User: The target is an HD domain-containing protein from Candidatus Taylorbacteria.

Target sequence: MKTKKNNARGELDPFKVVMMCLTHDIGETRSGDQNWIHRRYVFVDEETISKDQFTDPLRGLRKFVAEFNQRKSPEAVATKDTNALDQLIAQKEYAHAGNREAAIWLEGKRVKIKYKKVAELKTETAKKIGIAIYDRGVSEWWKDIWTSEPRKKPRA

Starting binder: GFFGNYSSPRAQAMRFLIEPLMGDDEDDEDVQDLAEVVVEHQGRRRRPTIRSIIDTLRRLKRDLRRYFTRDQLEEIDELIEALEERL

A model of the two together, with the target as the first chain:
Amino acid sequence: MKTKKNNARGELDPFKVVMMCLTHDIGETRSGDQNWIHRRYVFVDEETISKDQFTDPLRGLRKFVAEFNQRKSPEAVATKDTNALDQLIAQKEYAHAGNREAAIWLEGKRVKIKYKKVAELKTETAKKIGIAIYDRGVSEWWKDIWTSEPRKKPRA
Amino acid sequence: GFFGNYSSPRAQAMRFLIEPLMGDDEDDEDVQDLAEVVVEHQGRRRRPTIRSIIDTLRRLKRDLRRYFTRDQLEEIDELIEALEERL
């Protein structure tokens, strides 16, 4: 019997999210940073890297790297979205400062694609944030999605 | 520093992504602290060091312990000890 995936709040394990954030790119100390051009020609054996880097007593860290790379669990999906949003913010900042390559990365070169990088985001919250980053200045996109402000609003 | 040290646009993005997934916990400082840990380890060009990993694990145990089970806190302790032996 298949279990339907639920995106219910409170089901994520924050320990897994943080451990995946901490460990997912440590392998780049062995392989080097592989950008999208490199990945067209270069295969990285991440399993062997993980085995080499995470020996006892750190062997248990291999599972976080494997979970992140599989991209199936809600924790791995959320962690990937955090990484994608961080890159989106950085590229928006570079483009705002005049970097033409960042502008191309964001919208394309010949054919402009609105919200190009939002398509890579999986969670609804990340997509909403991504759209705001595109439509607003980096320092402004978050103003409309405060979660702590309602507790401080006065009541009549 | 005194200016903008923990309310960066990146930390706010991560807070808004993480907060709905953490349930009904309304302690804003804890959600913000967790978001900042995520941001610290999501940057491009981040260079992992044994020291930086230890510092992150200590921060998790000190500031964010209520998000973790007893077994996870023990795992953090074991990892810190193992990493300190490699310094």

Advisor: All structures and binding changes here are computed predictions, not measurements.

User: The first step makes L57Q and L60A in the binder. What happens?

Advisor: In helix 3, L57 rests on target M19 and L60 on target V18. The pair is predicted to impair binding, so the starting design remains the current lead. The variant cannot be placed reliably, perhaps because a polar glutamine and a small alanine cover this hydrophobic patch poorly.

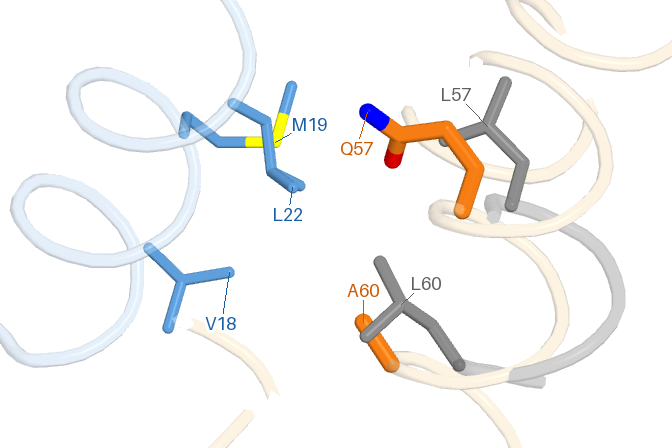
L57Q and L60A by target V18, M19 and L22, with old side chains gray, new ones orange and target residues blue. In every panel, a dashed line is a polar contact in that particular model; some don't hold up in repeat predictions, and the text doesn't count them.

User: What about I18L?

Advisor: I18, in helix 1, has no lasting target contact. Predicted affinity increases greatly, and this becomes the current lead. The leucine has no lasting contact either, but the binder shifts, its H41 hydrogen-bonding to target D25 and its Q42 backbone to target N83. The benefit is probably indirect.

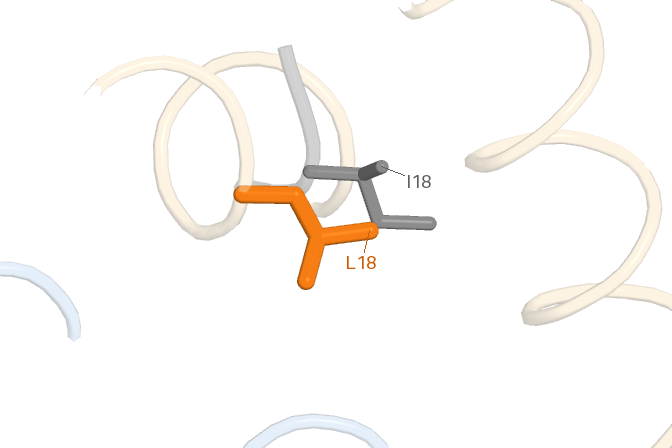
I18L, with no target residue near enough to draw.

User: And V37G with L57V?

Advisor: V37 in helix 2 touches target V18, while L57 touches target M19. This step comes out far behind in the prediction and is dropped. No dependable pose emerges. Both substitutions remove hydrophobic bulk, and glycine may also loosen the helix.

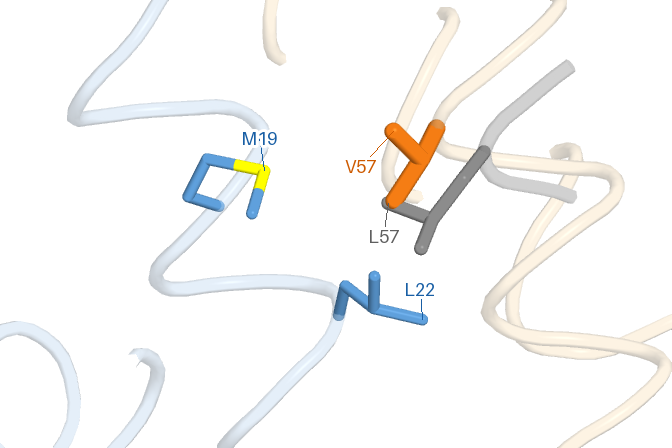
L57V, overlaid on the earlier design's pose, by target M19 and L22.

User: How do P20D and R47P fare?

Advisor: P20 in helix 1 grazes target R9, and loop residue R47 grazes target T29. The pair is computed to be favorable and joins I18L in the current lead. Binder D20 hydrogen-bonds to target T125, P47 only brushes target I26, and binder R44 switches its salt bridge from target D86 to D25. The new hydrogen bond may help, though neither substitution is tested alone.

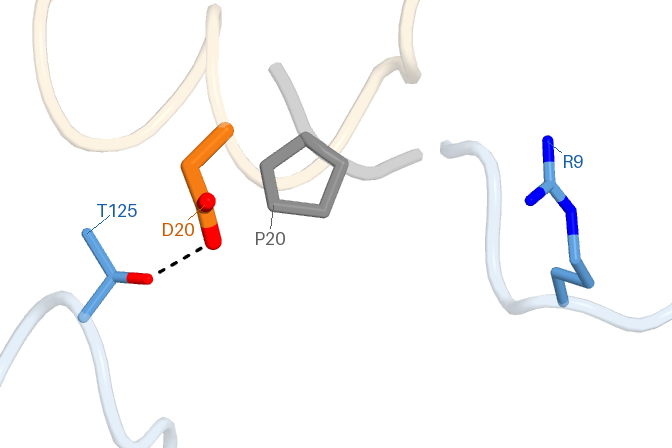
P20D by target R9 and T125.

User: What do Q12R and Q42L do?

Advisor: Q12 in helix 1 has no steady partner in the current lead, while loop residue Q42 hydrogen-bonds to target T82 and N83 and touches D86. Predicted affinity decreases, so neither is kept. R12 reaches target W142 and W146. L42 meets target C21, T82 and N83, but its side chain cannot hydrogen-bond, a likely cost.

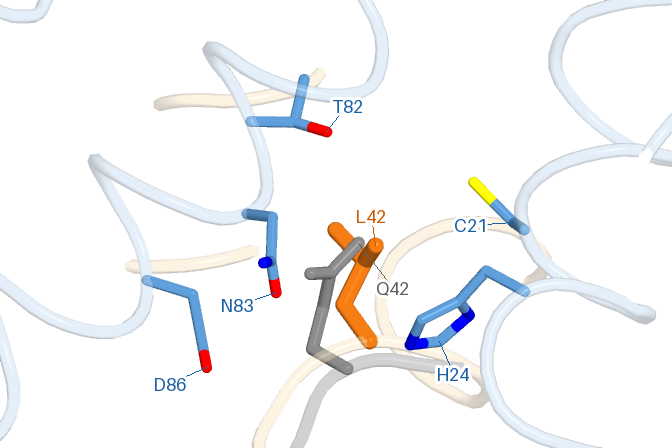
Q42L among target C21, H24, T82, N83 and D86.

User: How about M22L with L60F?

Advisor: M22 in helix 1 lies against target P14, and L60 against target V18. Predicted binding is essentially unchanged, and the current lead stands. L22 on the binder adds target L12, while F60 adds target M19 and L22. Losses elsewhere, including binder R44's salt bridge to target D25, may offset the extra packing.

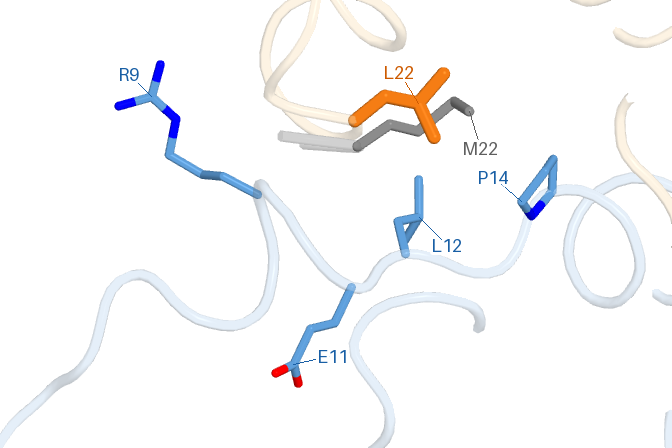
M22L by target R9, E11, L12 and P14.

User: And Q42L alone?

Advisor: This removes the glutamine bonded to target T82 and N83. It comes out behind in the prediction, so Q42 stays. Leucine again sits against target C21, T82 and N83, suggesting that nonpolar contact cannot replace the amide's hydrogen bonds here.

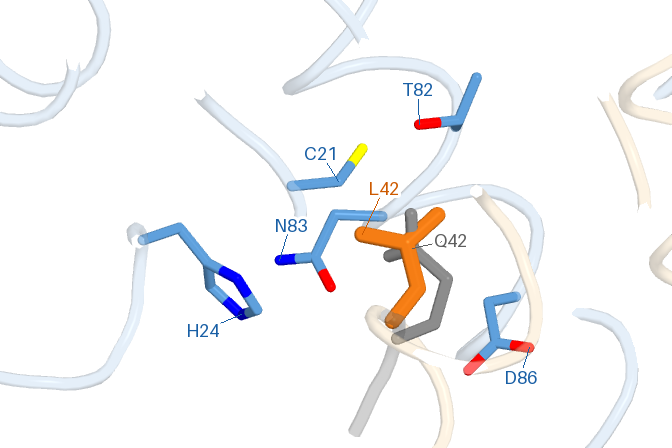
Q42L by target C21, H24, T82, N83 and D86.

User: What if M22L is paired with Q72E?

Advisor: M22 touches target P14, and Q72 in helix 4 hydrogen-bonds to target D13 while leaning on F15. The step is computed to be strongly unfavorable and is discarded. The leucine again adds target L12. E72 keeps target F15 but puts a negative charge beside D13, so repulsion replacing a hydrogen bond is the likeliest explanation.

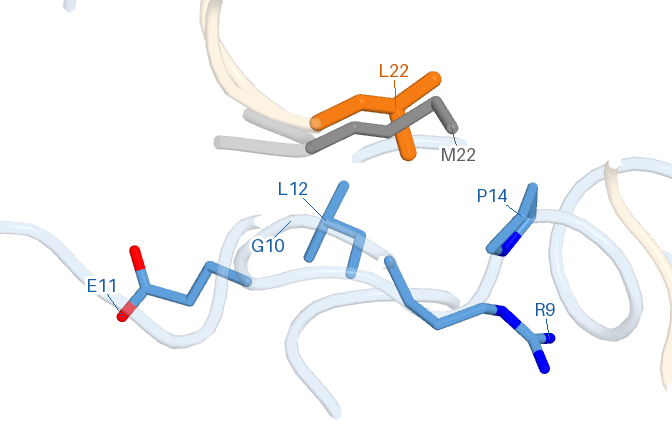
M22L near target R9, G10, E11, L12 and P14.

User: What comes of L34Y and E75R?

Advisor: L34 in helix 2 contacts target P14. E75 in helix 4 contacts target F15 and forms a salt bridge with K63. Predicted affinity decreases sharply, leaving the current lead in place. Y34 adds target V18, while R75 loses target F15 and brings a positive charge near K63. The charge reversal plausibly hurts, though the bulkier tyrosine may contribute.

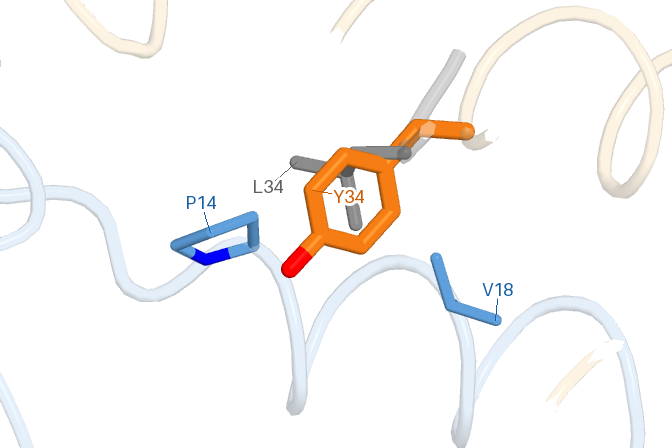
L34Y by target P14 and V18.

User: And Q12R together with L60F?

Advisor: Q12 lacks a steady contact, and L60 touches target V18. The combination is predicted to improve binding, and both enter the current lead. R12 lies against target W142, and F60 spans target V18, M19 and L22. Arginine suits an aromatic face, and phenylalanine may fill the hydrophobic patch better. Neither gave a gain with its earlier partner, so the credit cannot be assigned to one.

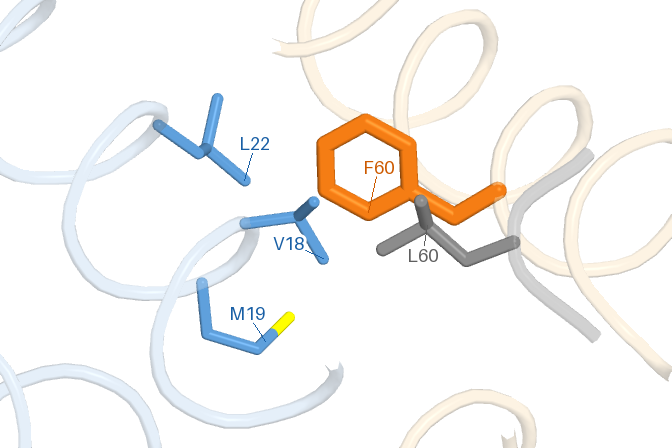
L60F by target V18, M19 and L22.

User: What happens with F16K and Q42L?

Advisor: F16 in helix 1 nestles among target T125, I129, I145, W146 and T147, while Q42 bonds to target T82 and N83. The variant comes out far behind in the prediction and is set aside. K16 only skims target T125 and I129, and L42 keeps contact without the hydrogen bonds. Losing aromatic packing and polar anchoring together may explain the large drop.

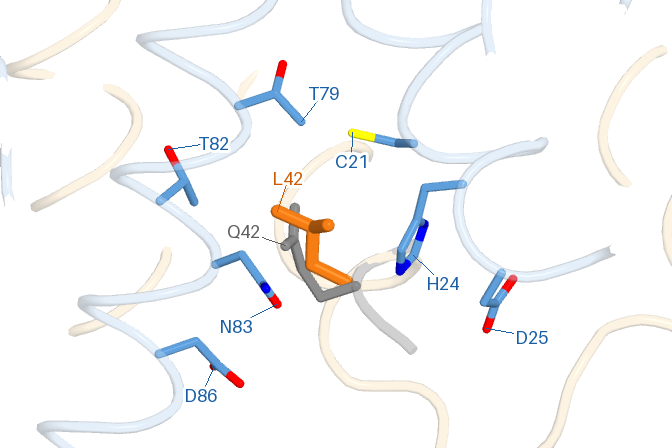
Q42L amid target C21, H24, D25, T79, T82, N83 and D86.

User: How does F60I with I76Y turn out?

Advisor: F60 covers target V18, M19 and L22, and I76 in helix 4 touches target F15. The pair is predicted to impair binding severely and is not kept. I60 loses target M19, which Y76 now reaches, and binder H41 and G43 lose their hydrogen bonds to target D25. Redistributing bulk may shift the binder away from these polar contacts.

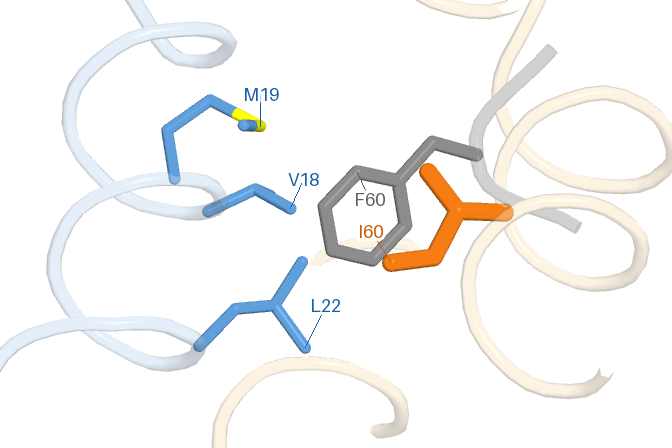
F60I by target V18, M19 and L22.

User: What about L21M and M22L?

Advisor: In helix 1, L21 touches target A8, L12, A78 and T123, and M22 touches target L12 and P14. The swap is computed to be unfavorable, so the current lead holds. The new methionine loses target A8, while the new leucine keeps the same partners. Side-chain shape may matter, but the contacts explain little.

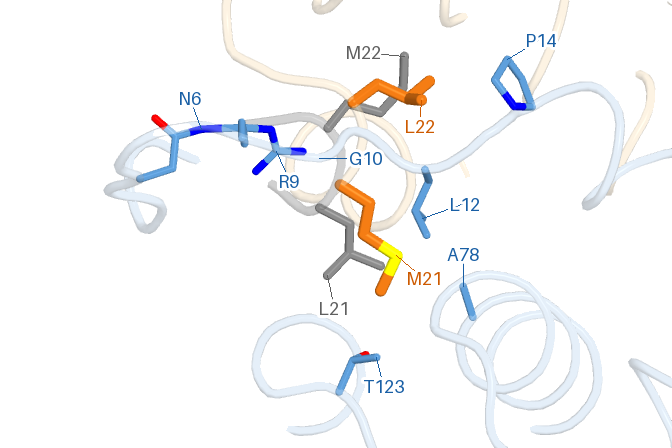
L21M and M22L by target residues including L12, P14, A78 and T123.

User: And R15K with Q42L?

Advisor: R15 in helix 1 rests on target T147, and Q42 bonds to target T82 and N83. Predicted affinity decreases greatly, and neither is adopted. K15 hydrogen-bonds to target S148, while L42 touches target C21, H24, T82 and N83 without such bonds. Helix 1 also trades some contacts, which may compound the loss of glutamine.

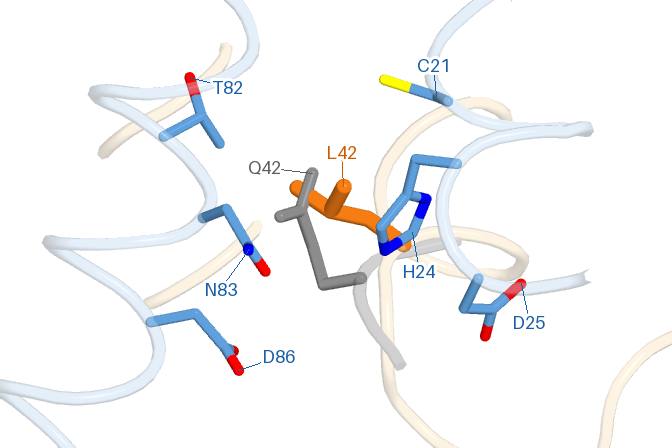
Q42L near target C21, H24, D25, T82, N83 and D86.

User: What do F16K and K61R give?

Advisor: F16 occupies the patch around target I129 and W146, while K61 in helix 3 has no lasting target contact. The prediction comes out about level, so the current lead is retained. K16 touches only target W146, and R61 finds no steady partner. The contacts do not explain why losing so much packing is tolerated.

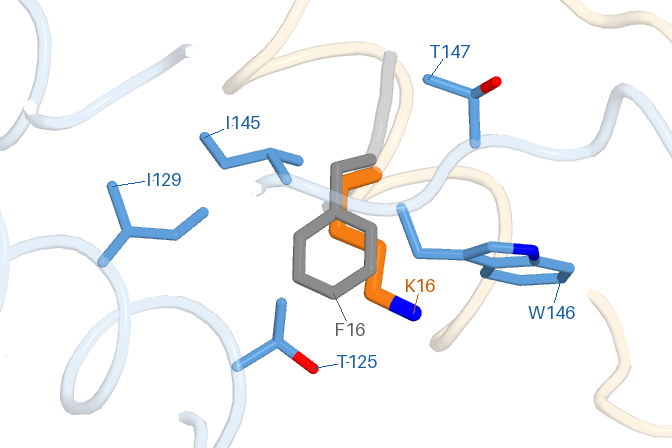
F16K by target T125, I129, I145, W146 and T147.

User: Which design is best overall?

Advisor: The one carrying Q12R, I18L, P20D, R47P and L60F, which comes out far ahead of the start in the prediction and has a confidently modelled interface.

Final binder: GFFGNYSSPRARAMRFLLEDLMGDDEDDEDVQDLAEVVVEHQGRRRPPTIRSIIDTLRRFKRDLRRYFTRDQLEEIDELIEALEERL

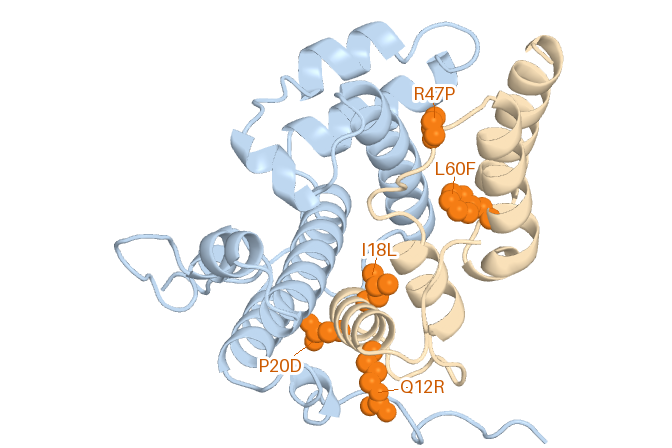
The final complex, with the target pale blue, the binder pale orange and side chains that differ from the start as orange spheres.

User: What does this target want from a binder?

Advisor: The predictions favor hydrophobic cover for target F15, V18, M19 and L22, supplied by binder L57, F60 and I76, with binder L21 and M22 against target L12. They also favor matched polar partners: binder Q42 for target T82 and N83 most clearly, and probably Q72 for target D13, E75 for target K63 and D20 for target T125. In the binder's helix 1, leucine at 18 seems to help indirectly, R12 may suit target W142, and F16 appears replaceable in at least one setting.

The predictions argue against leucine at binder position 42. Less certainly, because the substitutions come in pairs, they disfavor smaller or polar side chains at 37, 57 and 60, tyrosine at 76, and like charges beside target D13 or K63.